Scientist: How does a small protein grip a surface where greasy leucines lie among charged and polar groups? The target is a type II toxin-antitoxin system RelE/ParE family toxin from the Parcubacteria group, possibly just one domain of it.

The target sequence: MFEISFDSRALKDLQTIPRQSALLLSKVLAIMEGNPFAPELRVKKLEDPLVGYRVRKGDYRILFEVVGKKVFVYAIRHRKDAYR

The starting minibinder, 94 residues long: MEEVRRLAEEVLEEFDLKAKSMVVEQEGRKITAQVLVMNEDIFMVMGFDLEGGTIKITAFVLRTETGEGKRAKFTVPFEEAKEKLIEKLREMLQ

Co-folded model of the target and the binder:
């Protein structure tokens, strides 16, 4: 099992997303606890200047890094805002 | 900072919930906290913003099975926060 932790900004992002998106993201987060690179997540590595990886679900993306058995979610962004 | 953390912990204990993540920060006289509960039944996010003896609290509760969600937002004197939040969560977690 992977330990998931969150940056405070990512937690703030979760408070404002629509409920249907929050539901989809909660399921993604549960899968990431088992394996952040599970095939069904279709994880992509981010390109400079962004660091780490992303999972997209619906209109939102989870941006994260992995070190050992720890997953650090640093942003949850709408797909139009994710690269700005 | 400890007083907001204690408030959050005491409220979660009232409902037998555990934080998946809790981040408390202080910036000058402003204390903020963000709390995530995530288990098989519930996805809940709470925000706390304490400044000048007054606390603004937001809560978003989502039932993972049905997708049913509720939100609450209120501002009260800090000494009233625990009772008010428990009251709101009791309604939302019905």
């Amino acid at each position: 099992m992977f330990e998931i932790s969150f940056d405070s900004r990512a937690l703030k992002d979760l408070q404002t997303i629509p409920r249907q998106s929050a539901l989809l993201l909660s399921k993604v987060l549960a899968i990431m606890e088992g394996n952040p690179f599970a095939p069904e997540l279709r994880v992509k590595k981010l390109e400079d200047p962004l660091v780490g990886y992303r999972v997209r679900k619906g209109d939102y993306r989870i941006l994260f890094e992995v070190v050992g058995k720890k997953v650090f979610v640093y942003a949850i962004r709408h797909r139009k805002d994710a690269y700005r | 900072m400890e007083e907001v953390r204690r408030l959050a912990e005491e409220v979660l204990e009232e409902f037998d919930l555990k934080a998946k993540s809790m981040v408390v920060e202080q910036e000058g006289r402003k204390i903020t906290a963000q709390v995530l509960v995530m288990n098989e039944d519930i996805f809940m996010v709470m925000g706390f913003d304490l400044e000048g003896g007054t606390i603004k609290i937001t809560a978003f509760v989502l039932r993972t099975e049905t997708g049913e969600g509720k939100r609450a937002k209120f501002t009260v004197p800090f000494e009233e926060a625990k009772e008010k939040l428990i009251e709101k969560l009791r309604e939302m977690l019905q």

Colleague: It has to cover nonpolar patches while finding partners for any polar groups it buries. Here the binder's strands lie against a mostly helical site. The structures and binding effects we discuss are all computed, not measured. Each variant is built on the incumbent, the best design so far, and compared with it.

Scientist: Take K20→E. In the binder's first strand, K20 forms a salt bridge with target E33.

Colleague: Predicted binding is far weaker, and no reliable docked arrangement emerges. An attractive pair becomes two negative charges, which probably repel. The starting design remains the incumbent.

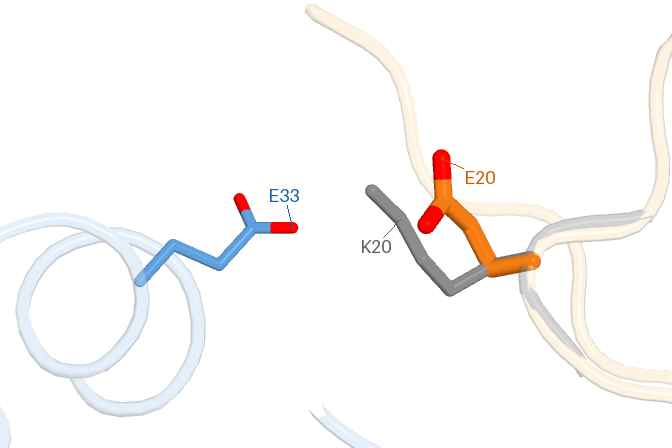
K20→E is overlaid on the earlier pose near target E33, with the old side chain gray, the new one orange and target residues blue. Here and below, any dashes link polar atoms that lie close in one sampled model; the text follows the consensus of the predictions, so the two can differ.

Scientist: What about V23→T with F60→R? V23 rests against target S8 and L11, and F60, in the fourth strand, against target R19 and A22.

Colleague: The pair is predicted to stabilize the complex and becomes the incumbent. T23 only grazes the target, while R60 lies along target Q15 and hydrogen-bonds to the backbone of L14, Q15 and I17. Binder V45 gains contact with target L14, though M46, L62 and R71 lose some contacts. Arginine plausibly satisfies carbonyls exposed at a helix end, but this variant cannot apportion credit.

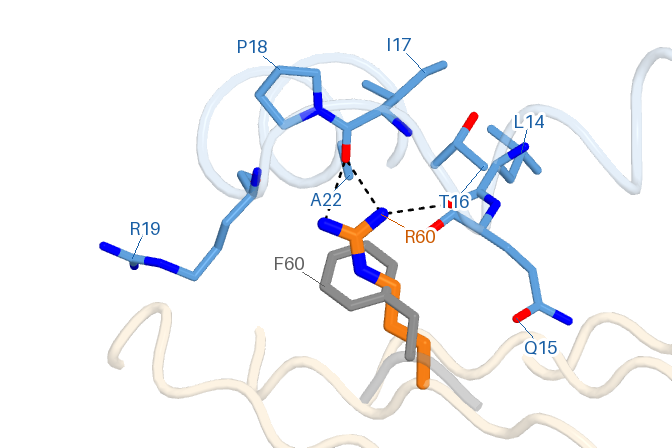
F60→R is shown with target L14, Q15, I17 and R19.

Scientist: And V45→A, in the third strand? The valine touches target L14 and Q15.

Colleague: That is expected to hurt, so valine stays. Alanine keeps Q15 but no longer reaches L14. Binder L36 picks up that leucine, apparently without making up for the lost nonpolar bulk.

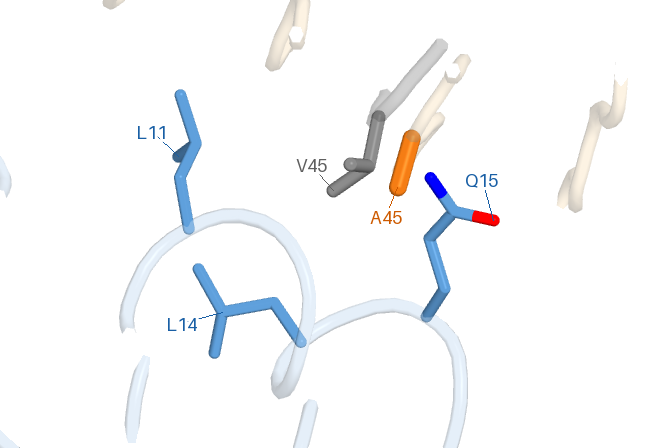
V45→A is shown with target L11, L14 and Q15.

Scientist: G69, in the fifth strand, just brushes target R19. What does G69→K do?

Colleague: It is predicted to be very harmful, leaving the binder's placement uncertain. A positive charge beside the target's arginine may be responsible. We keep the incumbent.

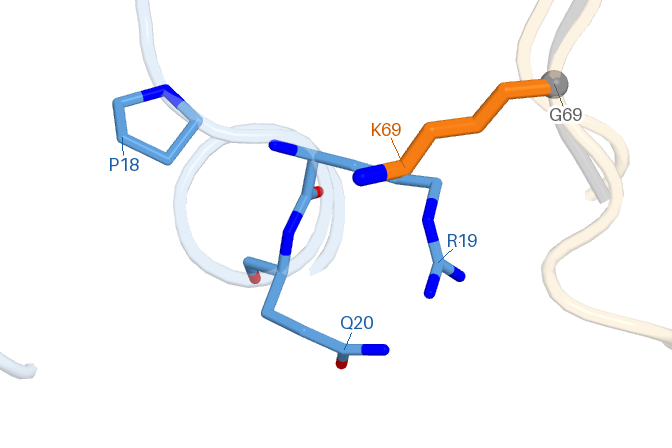
G69→K is overlaid on the earlier pose near target P18, R19 and Q20.

Scientist: Consider R60→N with L62→A. R60 bonds to the target backbone, and L62 leans on target R19 and L23.

Colleague: Together they are expected to reduce affinity sharply, and are dropped. No dependable pose remains. Asparagine may be too short to reach the carbonyls, and alanine offers little nonpolar surface, so either could matter.

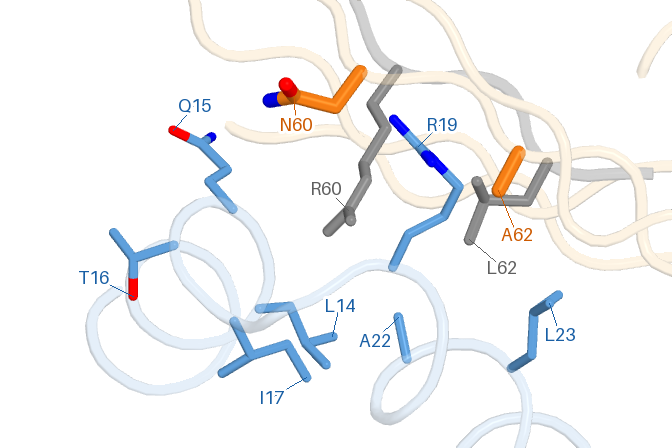
R60→N and L62→A are shown with target L14, Q15, I17, R19 and L23.

Scientist: Suppose we combine S21→T and R60→W. S21 sits against target F6, and R60 has those backbone bonds.

Colleague: The incumbent stands, because predicted binding is much weaker. The binder finds no convincing position. Tryptophan cannot reproduce arginine's spread of hydrogen-bond donors, though threonine's extra methyl might also crowd F6.

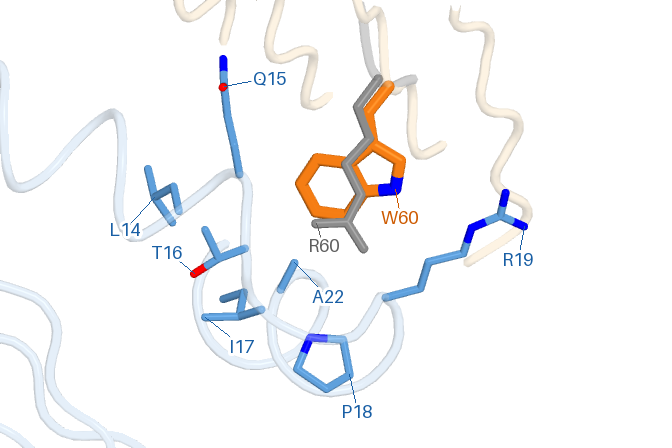
R60→W is shown with target L14, Q15, I17 and R19.

Scientist: How about E25→L and F43→Y? E25 hydrogen-bonds to target S8, while F43 nestles against target L14 and S26.

Colleague: This variant is predicted to destabilize the complex severely and is set aside. Its geometry is unresolved. Leucine cannot make the serine bond, and tyrosine may push a hydroxyl into a snug site.

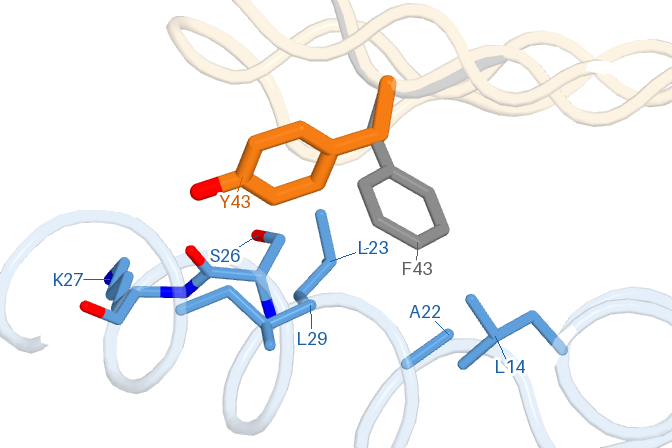
F43→Y is overlaid on the earlier pose near target L14, S26 and L29.

Scientist: Now S21→K with E68→K. The serine meets target F6, and the glutamate lightly touches target R19.

Colleague: They are expected to hurt badly, so neither is kept. Without a trustworthy pose I can only infer that lysine is too long beside F6, or that a positive charge is unwelcome near R19.

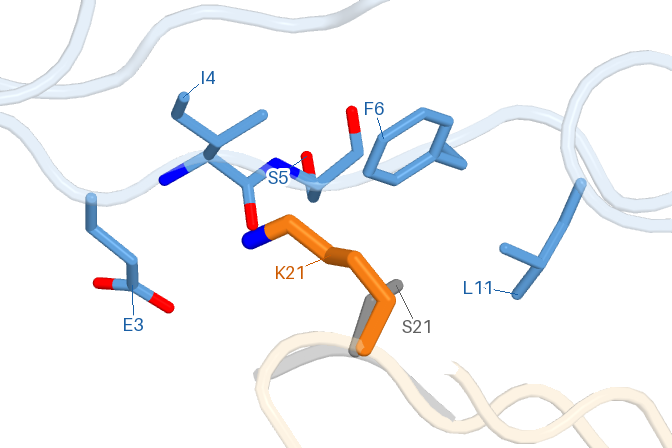
S21→K is overlaid on the earlier pose near target I4, S5 and F6.

Scientist: In the second strand, Q34 contacts target L11 and K12, and M38 contacts target L29. What of Q34→E plus M38→S?

Colleague: Predicted binding is far weaker, with no settled docking, and the incumbent holds. Glutamate might seem suited to K12, but it also brings charge near L11. Serine, meanwhile, probably leaves L29 uncovered.

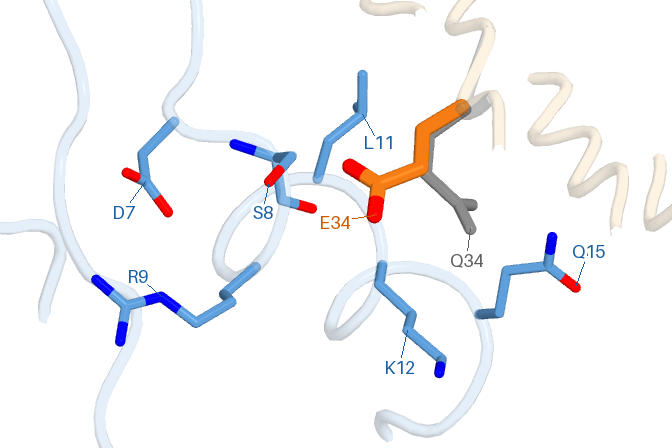
Q34→E is overlaid on the earlier pose near target L11, K12 and Q15.

Scientist: And L36→D with F43→V? L36 covers target F6 and L11, and F43 covers target L14 and S26.

Colleague: That combination is predicted to be very harmful and is discarded. No credible complex emerges. Burying aspartate against nonpolar residues should be costly, and valine fills much less space than the ring.

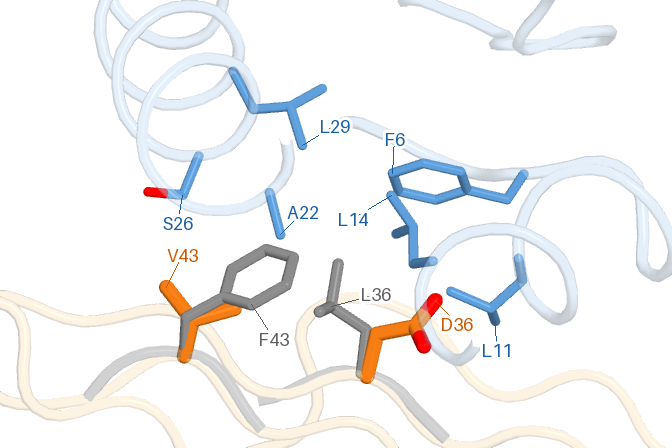
L36→D and F43→V are overlaid on the earlier pose near target F6, L11, L14 and S26.

Scientist: What does Q34→N do alone? The glutamine lies against target L11 and K12.

Colleague: It is expected to enhance affinity, giving a new incumbent. Asparagine keeps both contacts. Elsewhere, binder L36 reaches target L14, and binder V45 and T58 gain backbone hydrogen bonds with target Q15. The shorter amide may let the sheet settle closer.

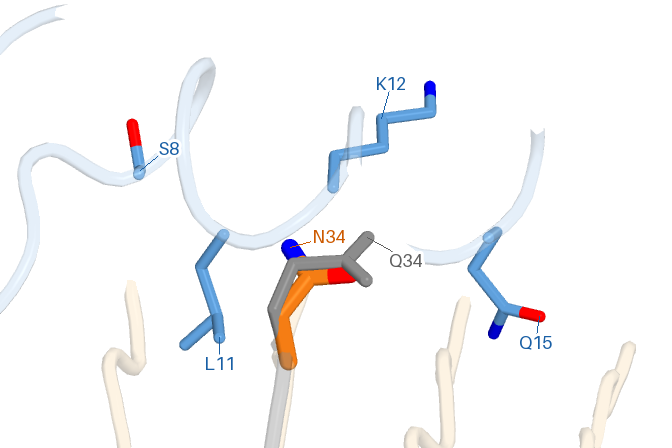
Q34→N is shown with target S8, L11, K12 and Q15.

Scientist: Take R63→Y and G69→M. R63 skims target L23, and G69 skims target R19.

Colleague: Predicted binding is weaker, so both are left behind. Y63 makes no lasting target contact. M69 rests on R19 and binder F43 gains target L29, but binder L62 loses R19 and R71 loses its bond to the target's Q15 backbone. Methionine may simply displace a useful contact.

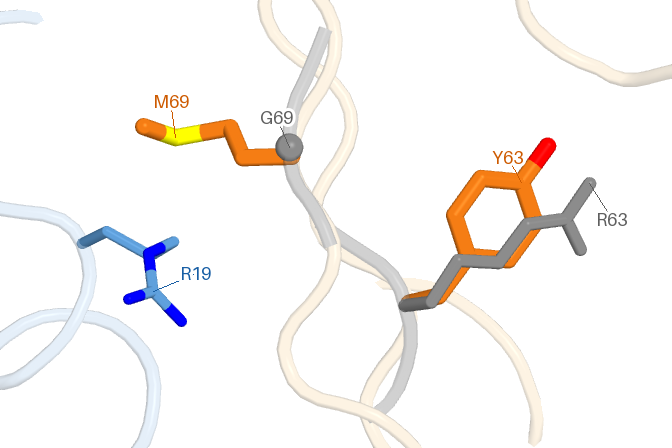
R63→Y and G69→M are shown with target R19.

Scientist: What if R60→F restores the original residue? Arginine currently bonds to the backbone of target L14, Q15 and I17.

Colleague: The reversal is predicted to destabilize the complex greatly, and arginine stays. F60 touches target A22 but donates no hydrogen bonds. Binder R71 regains the target's I17 backbone, yet the contacts that arrived with N34 disappear. This isolates position 60 and suggests that arginine's backbone bonds anchor the region.

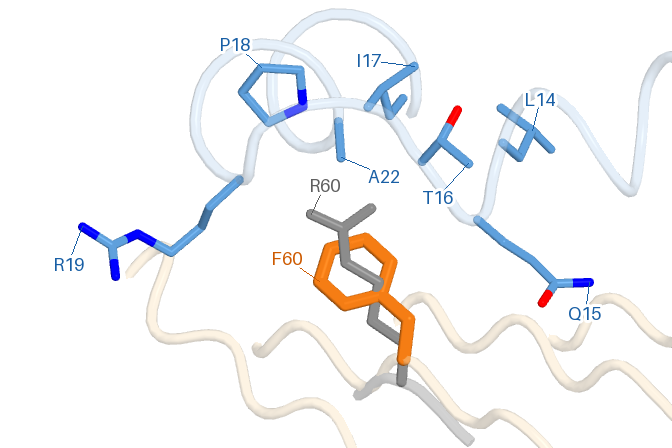
R60→F is shown with target L14, Q15, I17 and A22.

Scientist: Consider K20→S with S21→R. K20 pairs with target E33, and S21 adjoins target F6.

Colleague: Affinity is expected to fall steeply, and the incumbent is unchanged. The pose is indeterminate. Serine cannot form the salt bridge, and arginine may not fit beside F6.

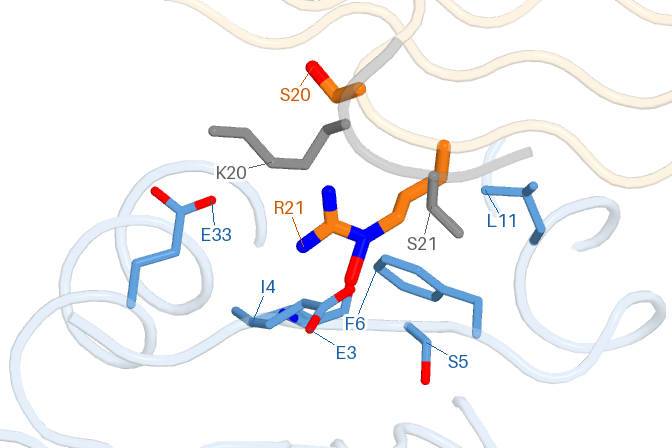
K20→S and S21→R are shown with target I4, F6 and E33.

Scientist: How do M38→K and V45→I fare? M38 touches target L29, while V45 touches target L14 and Q15 and shares a backbone bond with Q15.

Colleague: They are predicted to be very harmful and are not retained. I45 preserves valine's contacts, whereas K38 leaves L29 for target S26 and A30. Losing nonpolar cover on L29 is a plausible cause, although crowding by isoleucine cannot be excluded.

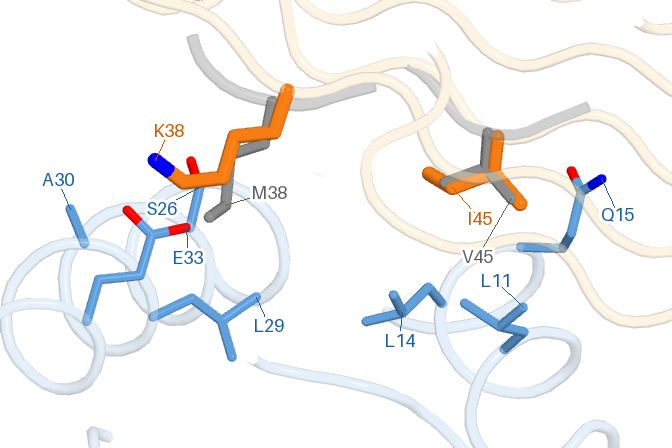
M38→K and V45→I are shown with target L14, Q15, S26, L29 and A30.

Scientist: And F43→S by itself, where the ring meets target L14 and S26?

Colleague: It is expected to hurt greatly, so phenylalanine remains. No well-defined complex results. With nothing else changed, this points to the ring as important, probably because serine leaves a hollow over L14.

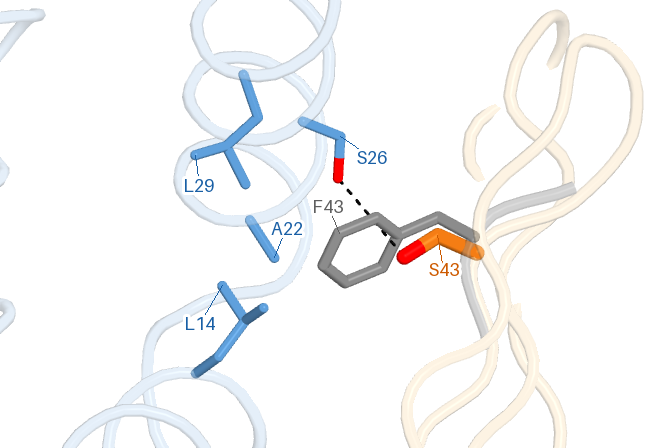
F43→S is shown with target L14, A22, S26 and L29.

Scientist: What about F43→L with G69→S? F43 has those same partners, and G69 has marginal contact with target R19.

Colleague: Predicted binding is much weaker, and the incumbent stays. L43 keeps S26 but misses L14, while S69 still only brushes R19. Binder L36 also loses L14, and the V45 and T58 backbone bonds with target Q15 vanish. Leucine seems a poor replacement for the ring, though serine could contribute.

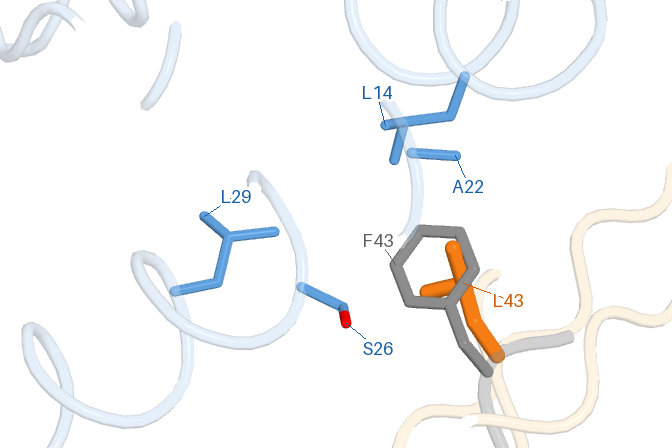
F43→L is shown with target L14, A22, S26 and L29.

Scientist: Take T64→I and G69→E. T64, in a binder loop, grazes target L23, and G69 grazes target R19.

Colleague: This pair is expected to help and becomes the incumbent. I64 lightly touches target L23 and S26, E69 remains at the fringe of R19, and binder L36 loses target L11. These contacts do not explain the gain. Extra nonpolar surface or longer-range attraction to R19 might contribute, but neither is isolated.

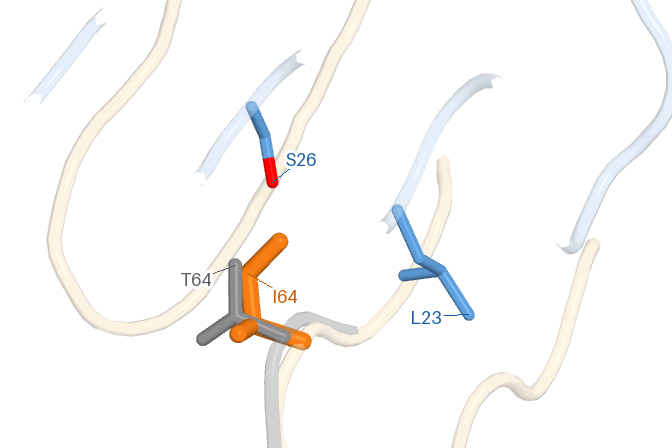
T64→I is shown with target L23 and S26.

Scientist: Which design comes out best overall?

Colleague: That one, carrying V23→T, Q34→N, F60→R, T64→I and G69→E. Its predicted binding is far stronger than the starting design's, and its modelled interface is confident.

The final sequence: MEEVRRLAEEVLEEFDLKAKSMTVEQEGRKITANVLVMNEDIFMVMGFDLEGGTIKITARVLRIETGEEKRAKFTVPFEEAKEKLIEKLREMLQ

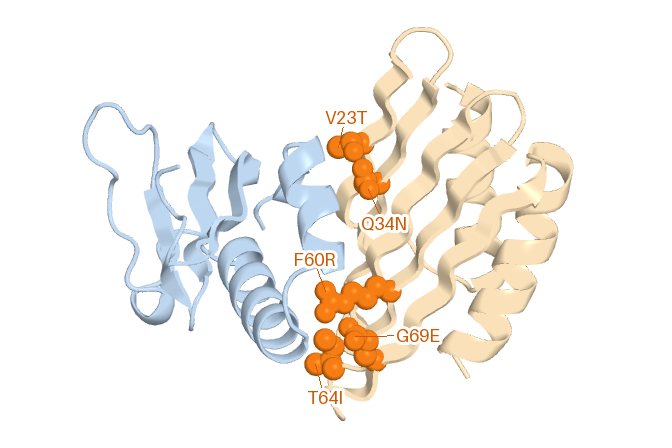
The final complex shows the target in pale blue, the binder in pale orange and side chains that differ from the start as orange spheres.

Scientist: So what does this target want from a binder?

Colleague: The predictions favor a nonpolar center held by polar anchors. Single substitutions support arginine at binder position 60 for the target backbone at L14, Q15 and I17, and lysine at 20 for target E33. They also support phenylalanine at 43 and valine at 45 over target L14, and the short amide of asparagine at 34 beside target L11 and K12.

The evidence is less direct for nonpolar L36, M38 and L62, which cover target F6, L29 and L23 respectively, and for a small S21 beside target F6 and E25 bonding to target S8. All changed only in pairs. Binder T58 and R71 add hydrogen bonds to target Q15 but are never varied.

The predictions argue against like charges facing target E33 or R19, charged groups on the nonpolar patch, smaller side chains at binder positions 43 and 45, and aromatic rings at 60, where the target's backbone offers hydrogen bonds.